A histidine lay on a β-strand of the target, the ribosomal processing cysteine protease Prp from Bacillota, among leucine, valine and phenylalanine side chains and several acidic residues. The binder set against this patch was a 116-residue nanobody. All structures here were modelled, and each effect on binding was a prediction drawn from them, never a measurement.

Target sequence: MISVAITKRNNQYYSILFDGHAGYDDAGYDIVCSAVSVLVLNTINSIEKFTDDAMTTEFVEEDGHIFTTFPESLSEKSQVLLDAMLLGLEEIQKQYGDEYISLLYKEV

Starting nanobody: EVQLVESGGGLVQAGGSLGLSCSASGLTVRDSSTGWYRQAPGKQREFVARIFSLDEEVYADTVKGRFTISRDNAKNTVYLQMNSLKPEDTAVYYCSSIDRGQNEYWGQGTLVTVSS

Numbering ran sequentially along each chain, not by an antibody scheme. At the start, the binder's Phe47, Phe52 and Val58 surrounded that histidine, target His65. Binder Tyr37 hydrogen-bonded to target Asp63, and binder Leu54 lay against target Tyr14 and Thr69. Each candidate carried one or more replacements in the binder and was compared with the baseline, the best design up to that point.

## Candidate 1

Arg50→His on the target: probable impairment, and a large one. Arg50, in CDR2, had rested against target Val60, whereas the histidine variant could not be placed reliably. Histidine is shorter and mostly uncharged, so it may have lacked the reach and charge that suit this acidic surface. The starting design remained the baseline.

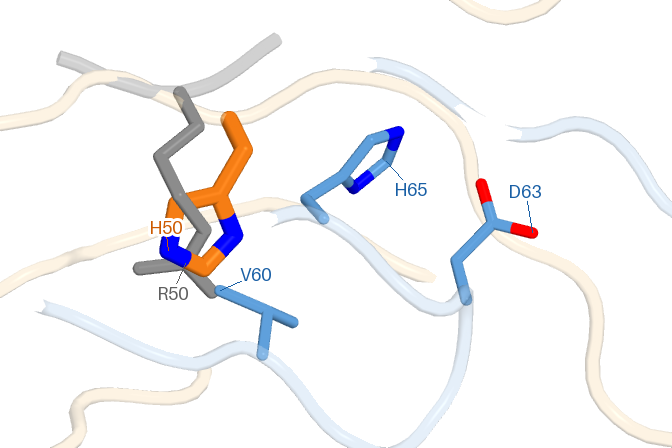
Arg50→His near target Val60, Asp63 and His65, with the old side chain in gray, the new one in orange and target residues in blue. Dashes in these pictures mark polar contacts in a single prediction; the text follows the consensus of the predictions, so the two can differ.

## Candidate 2

In the Ser53→Phe variant, predicted recognition of the target was much poorer than in the baseline. Ser53 of CDR2 had hydrogen-bonded to target Glu58 through both backbone and side chain. With phenylalanine, no dependable complex emerged. A bulky ring without a hydroxyl was presumably a poor neighbour for that carboxylate, and the replacement was dropped.

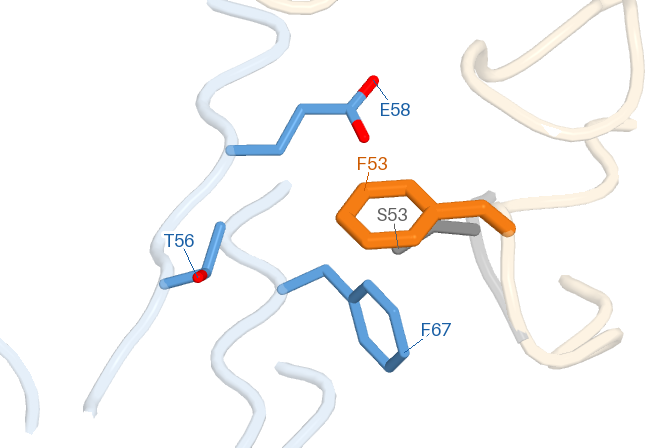
Ser53→Phe beside target Thr56, Glu58 and Phe67.

## Candidate 3

For the Ser32→Asn/Ser33→Arg/Val58→Leu variant, the computed binding affinity held roughly steady. Both CDR1 serines had only grazed the target. Asn32 made no lasting contact, but Arg33 lay against target Glu58 and Val60 and hydrogen-bonded to the backbone of target Phe59. In CDR2, Leu58 kept valine's contacts with target Asp19 and His65 and also reached Leu17.

Elsewhere, binder Arg50 gained a salt bridge to target Asp63 and a hydrogen bond to His65. Against this, binder Phe47, Phe52 and Leu54 lost touch with target Asp63, His65 and Tyr14, respectively. Gains and losses may have cancelled, and the baseline stood.

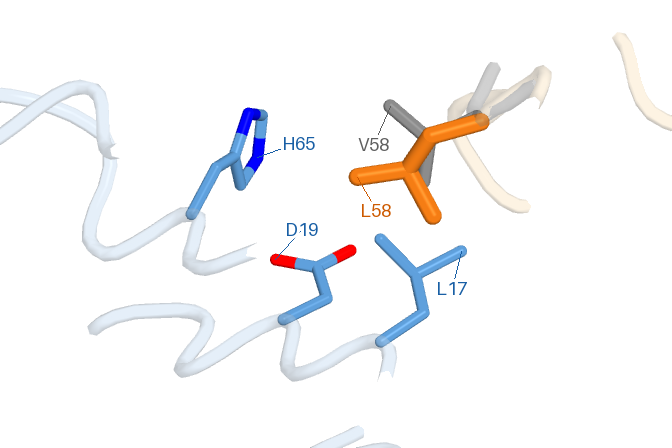
Val58→Leu with target Leu17, Asp19 and His65.

## Candidate 4

The Ser32→Ala/Glu57→Thr variant was predicted to engage the target more strongly than the baseline did. Position 32 in CDR1 only brushed target Glu58 before and after, as did position 57 in CDR2 with target Leu17, so the contacts did not explain the gain. Shedding a negative charge near an acidic target might have helped, but neither replacement was tested alone. The pair became the new baseline.

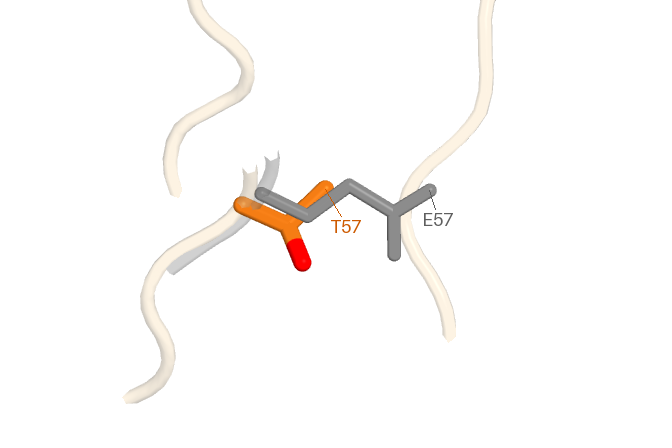
Glu57→Thr, with no target residue near enough to be drawn.

## Candidate 5

Asp31→Thr on the target: probable wash. Neither side chain at this CDR1 position held a consistent contact. Removing an acidic residue was evidently not enough in itself, at least this far out from the interface. Asp31 was retained.

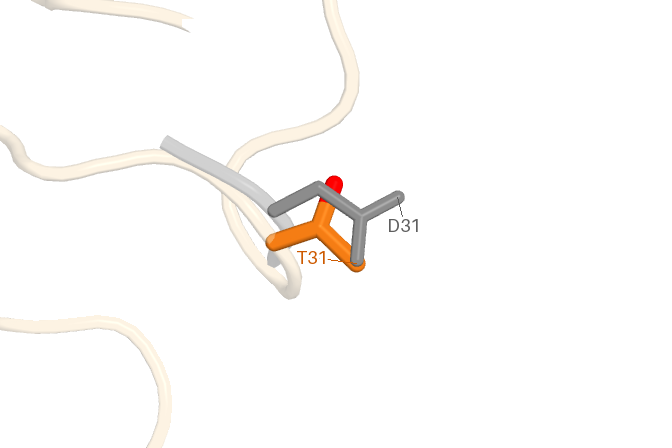
Asp31→Thr, with no target residue within drawing range.

## Candidate 6

In the Phe52→Tyr/Ser53→Phe variant, modelled recognition of the target was far poorer than in the baseline. Phe52 of CDR2 had nestled among target Leu17, Glu58, His65 and Phe67, while Ser53 hydrogen-bonded to Glu58. The variant had no trustworthy placement. Ser53→Phe had already done this alone, so little could be learned about the tyrosine. Neither was kept.

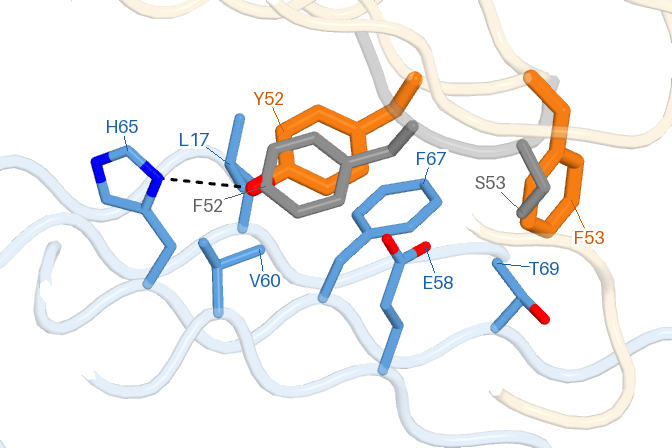
Phe52→Tyr/Ser53→Phe among target Leu17, Glu58, His65 and Phe67.

## Candidate 7

For the Ser33→Ala variant, the predicted binding affinity improved. Alanine, like serine, made only glancing contact with target Glu58 and Val60. The visible difference lay at binder Arg50, which gained a hydrogen bond to target His65. The effect may have been indirect, with loss of the hydroxyl letting nearby side chains settle differently. Ala33 joined Ala32 and Thr57 in the baseline.

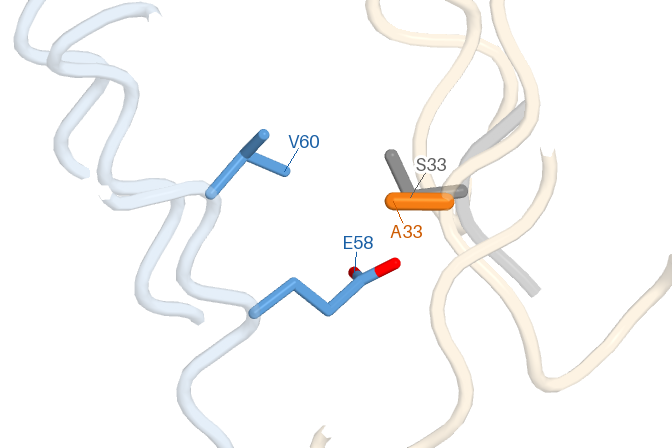
Ser33→Ala next to target Glu58 and Val60.

## Candidate 8

The Phe52→Ile variant was expected to engage the target far less strongly than the baseline did. The ring had spanned target Leu17, Glu58, His65 and Phe67, and without it the binding geometry was uncertain. Because this replacement came alone, it suggested that hydrophobicity was not sufficient here. A smaller, branched side chain probably could not cover the patch as the flat phenyl ring did. Phe52 stayed.

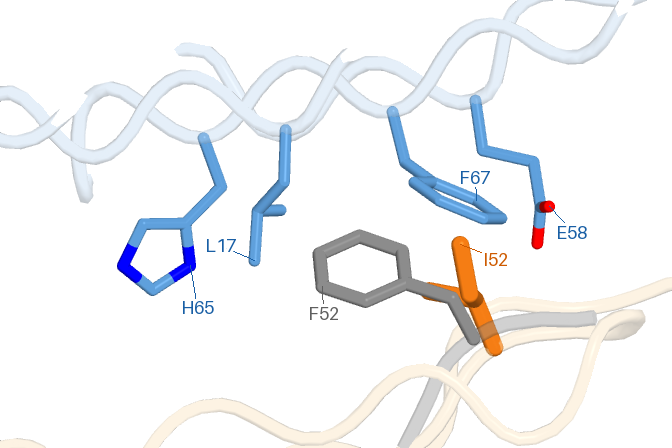
Phe52→Ile overlaid on the earlier design's pose, with target Leu17, Glu58, His65 and Phe67.

## Candidate 9

Arg50→Met/Val58→Lys/Arg100→Tyr on the target: probable severe impairment. By now binder Arg50 lay against target Val60, formed a salt bridge with Asp63 and hydrogen-bonded to His65. Binder Val58 touched target Asp19 and His65, and Arg100 in CDR3 touched target Thr56. No credible arrangement was found for the variant.

Methionine could not have supplied arginine's polar interactions, which fitted the earlier result with histidine, although the other replacements may also have contributed. All three were discarded.

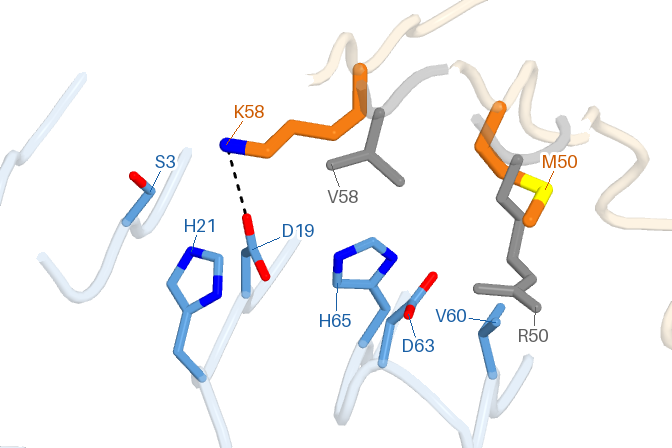
Arg50→Met and Val58→Lys near target Asp19, Val60, Asp63 and His65.

## Candidate 10

In the Ala33→Lys/Phe52→Tyr/Ser53→Ala variant, computed recognition of the target was much poorer than in the baseline, which was kept. The complex was too uncertain to read new contacts from. Alanine removed the hydroxyl that had bonded to target Glu58, tyrosine added one to the ring lying by target Leu17 and Phe67, and lysine replaced a residue that had scarcely met the target. Arginine had been accommodated at position 33 in candidate 3, so suspicion leaned toward the CDR2 pair, without proof.

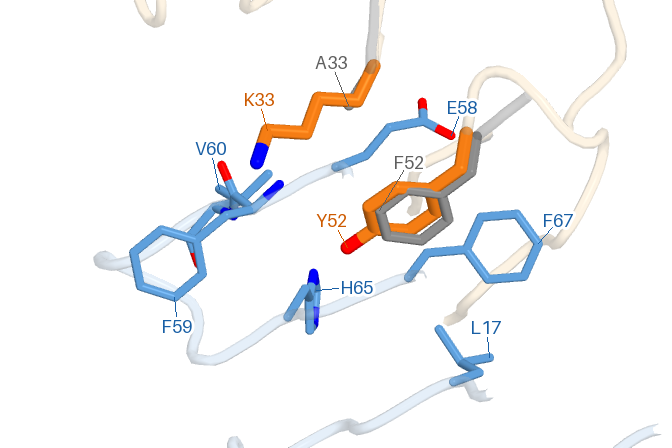
Ala33→Lys and Phe52→Tyr superimposed on the earlier design's pose, near target Glu58, Val60, His65 and Phe67.

## Candidate 11

For the Ser53→Val/Val58→Ile variant, the modelled binding affinity declined sharply. Val53 kept the backbone hydrogen bond to target Glu58 but traded the side-chain bond for simple packing. Ile58 added target Leu17 to the existing Asp19 and His65 contacts, and binder Leu54 gained a backbone hydrogen bond to target Glu58.

However, binder Phe47 left target Asp63, Leu54 left target Tyr14, and Gln102 lost its hydrogen bond to the target Phe59 backbone. The missing serine hydroxyl was a plausible cause, though isoleucine could not be cleared. The baseline was unchanged.

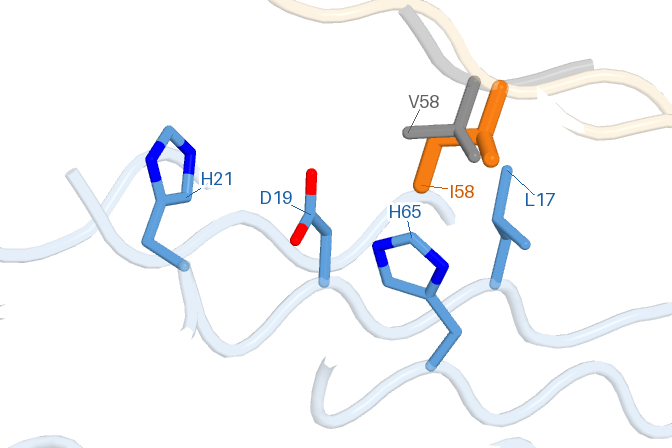
Val58→Ile with target Leu17, Asp19, His21 and His65.

## Candidate 12

The Ala33→Pro/Phe52→Trp/Ile98→Leu variant was predicted to engage the target much less strongly than the baseline did. Trp52 kept the phenylalanine's partners and extended to target Phe59 and Val60. Pro33 pressed on target Glu58, Leu98 in CDR3 met target Val60 as isoleucine had, and binder Gln102 gained packing against target Phe59.

These broader contacts did not account for the loss. Proline might have strained CDR1, or the larger ring might have fitted awkwardly. The candidate was set aside.

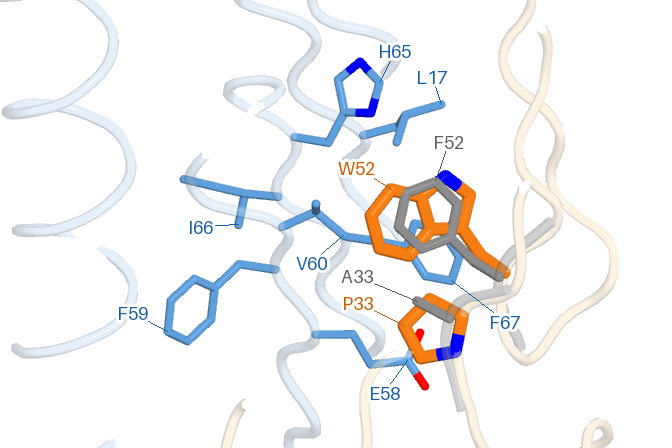
Ala33→Pro and Phe52→Trp against target Leu17, Glu58, Phe59, Val60, His65 and Phe67.

## Candidate 13

Tyr59→Leu/Arg100→Trp/Gln102→Arg on the target: probable impairment. Tyr59 in CDR2 had skimmed target His21, and leucine made no stable contact. In CDR3, Trp100 lay on target Thr56 as arginine had. Arg102 rested on target Phe59 but lacked glutamine's hydrogen bond to its backbone. Losing that bond may have mattered, and a new salt bridge from framework Arg45 to target Glu62 did not rescue the variant. None of the replacements was adopted.

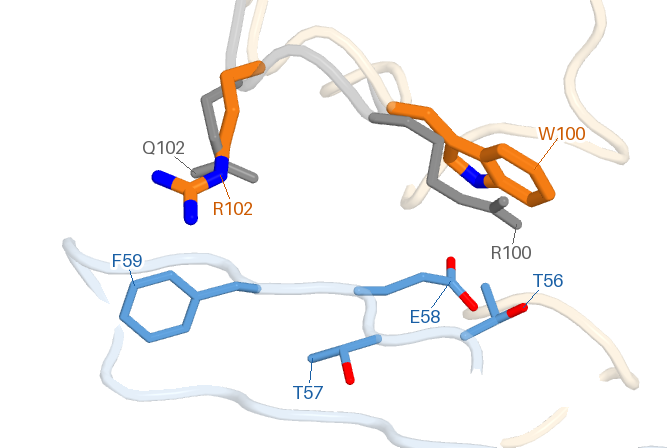
Arg100→Trp and Gln102→Arg along target Thr56, Thr57, Glu58 and Phe59.

## Candidate 14

In the Val58→Lys/Gln102→Tyr variant, predicted recognition of the target was far poorer than in the baseline. Valine had sat against target Asp19 and His65, and glutamine had bonded to the target Phe59 backbone. The variant yielded no convincing complex. Lysine might seem a natural partner for Asp19, but confining its charge beside target Leu17 and His65 could have been costly. The loss of the glutamine was an equally possible cause. The baseline stood.

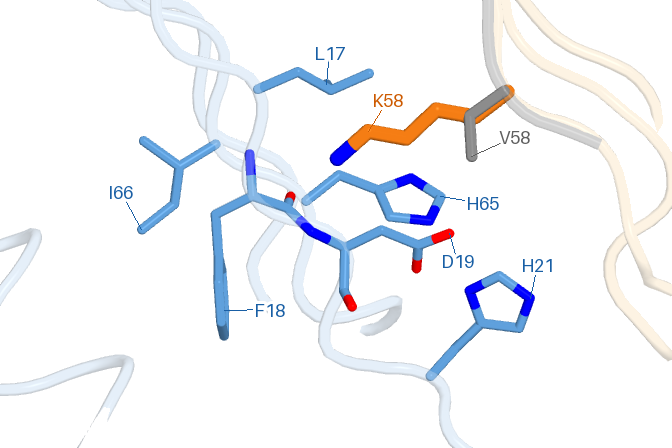
Val58→Lys placed on the earlier design's pose, near target Leu17, Asp19, His21 and His65.

## Candidate 15

For the Phe52→Tyr/Glu56→Tyr/Tyr59→Trp variant, the expected binding affinity fell steeply, and its position on the target was unresolved. Binder Glu56, in CDR2, had lain across target Leu17 and Phe67 and formed a salt bridge with Lys106, which tyrosine could not reproduce. The phenyl ring beside target His65 was also altered, as was the marginal contact with target His21. Every candidate containing Tyr52 had fared badly, but always alongside other replacements. This one was not carried forward.

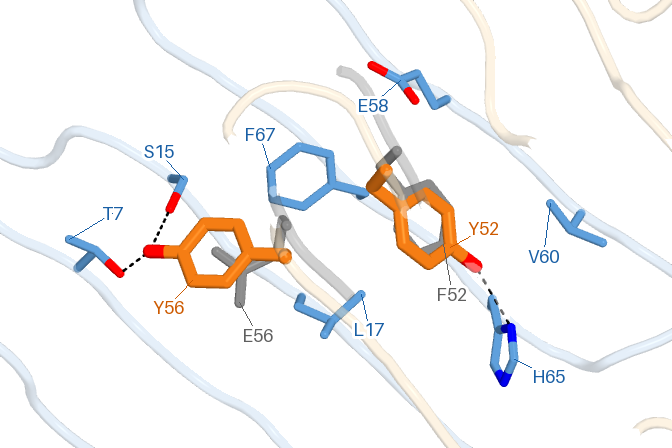
Phe52→Tyr and Glu56→Tyr near target Leu17, Glu58, His65 and Phe67.

## Candidate 16

The Val58→Leu/Ile98→Val/Glu104→Gln variant was computed to engage the target more strongly than the baseline did. Leu58 again reached target Leu17 while keeping Asp19 and His65, and Val98 preserved the contact with target Val60. In CDR3, Glu104 had sat close to the like-charged target Glu62. The neutral glutamine merely brushed it, and binder Arg45 formed a salt bridge with that glutamate.

Relief of repulsion and fuller packing were both reasonable explanations, but they could not be separated. All three replacements entered the baseline.

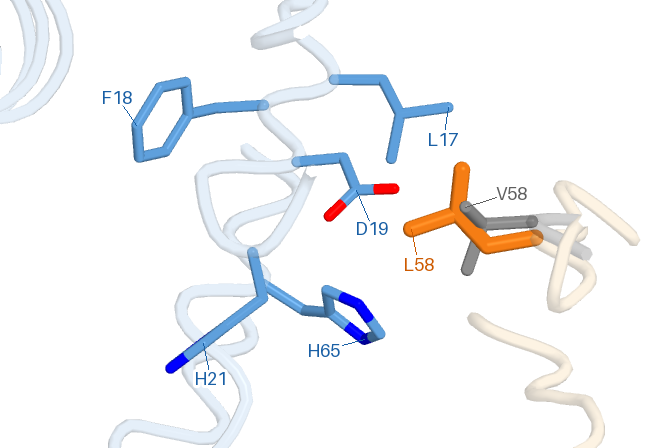
Val58→Leu beside target Leu17, Asp19, His21 and His65.

## The final design

Candidate 16 was the best overall, carrying Ser32→Ala/Ser33→Ala/Glu57→Thr/Val58→Leu/Ile98→Val/Glu104→Gln. Its interface was modelled with confidence, and its predicted binding was far better than that of the starting nanobody.

Final sequence: EVQLVESGGGLVQAGGSLGLSCSASGLTVRDAATGWYRQAPGKQREFVARIFSLDETLYADTVKGRFTISRDNAKNTVYLQMNSLKPEDTAVYYCSSVDRGQNQYWGQGTLVTVSS

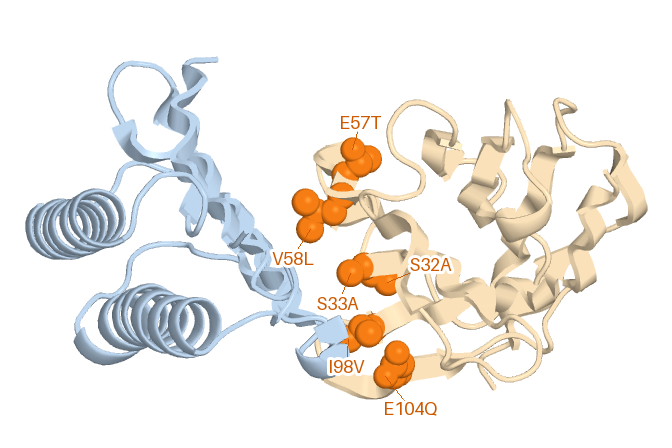
The whole final complex, with the target in pale blue, the binder in pale orange and side chains that differ from the start as orange spheres.

## What the predictions favored

The predictions favored keeping the core of CDR2, where single replacements gave the clearest evidence. Position 50 called for a long, positive arginine reaching target Val60, Asp63 and His65. Position 52 suited a phenyl ring over target Leu17, His65 and Phe67, and position 53 a small hydroxyl for target Glu58.

Around this core, the best model retained binder Leu54 on target Tyr14 and Thr69, Glu56 paired with target Lys106, and Gln102 bonded to the target Phe59 backbone. Framework Tyr37, Phe47 and Arg45 met target Asp63, His65 and Glu62, respectively.

The predicted gains came from modest changes at the margins. Alanine at 33 was the only one shown to help alone. Alanine at 32 with threonine at 57 helped as a pair, while leucine at 58, valine at 98 and a neutral residue at 104 helped as a group.

The models argued against replacing binder Arg50, Phe52 or Ser53. More tentatively, they disfavored lysine at 58, giving up Glu56 or Gln102, and an acidic side chain facing target Glu62. Extra contacts alone were no guide to better predicted binding.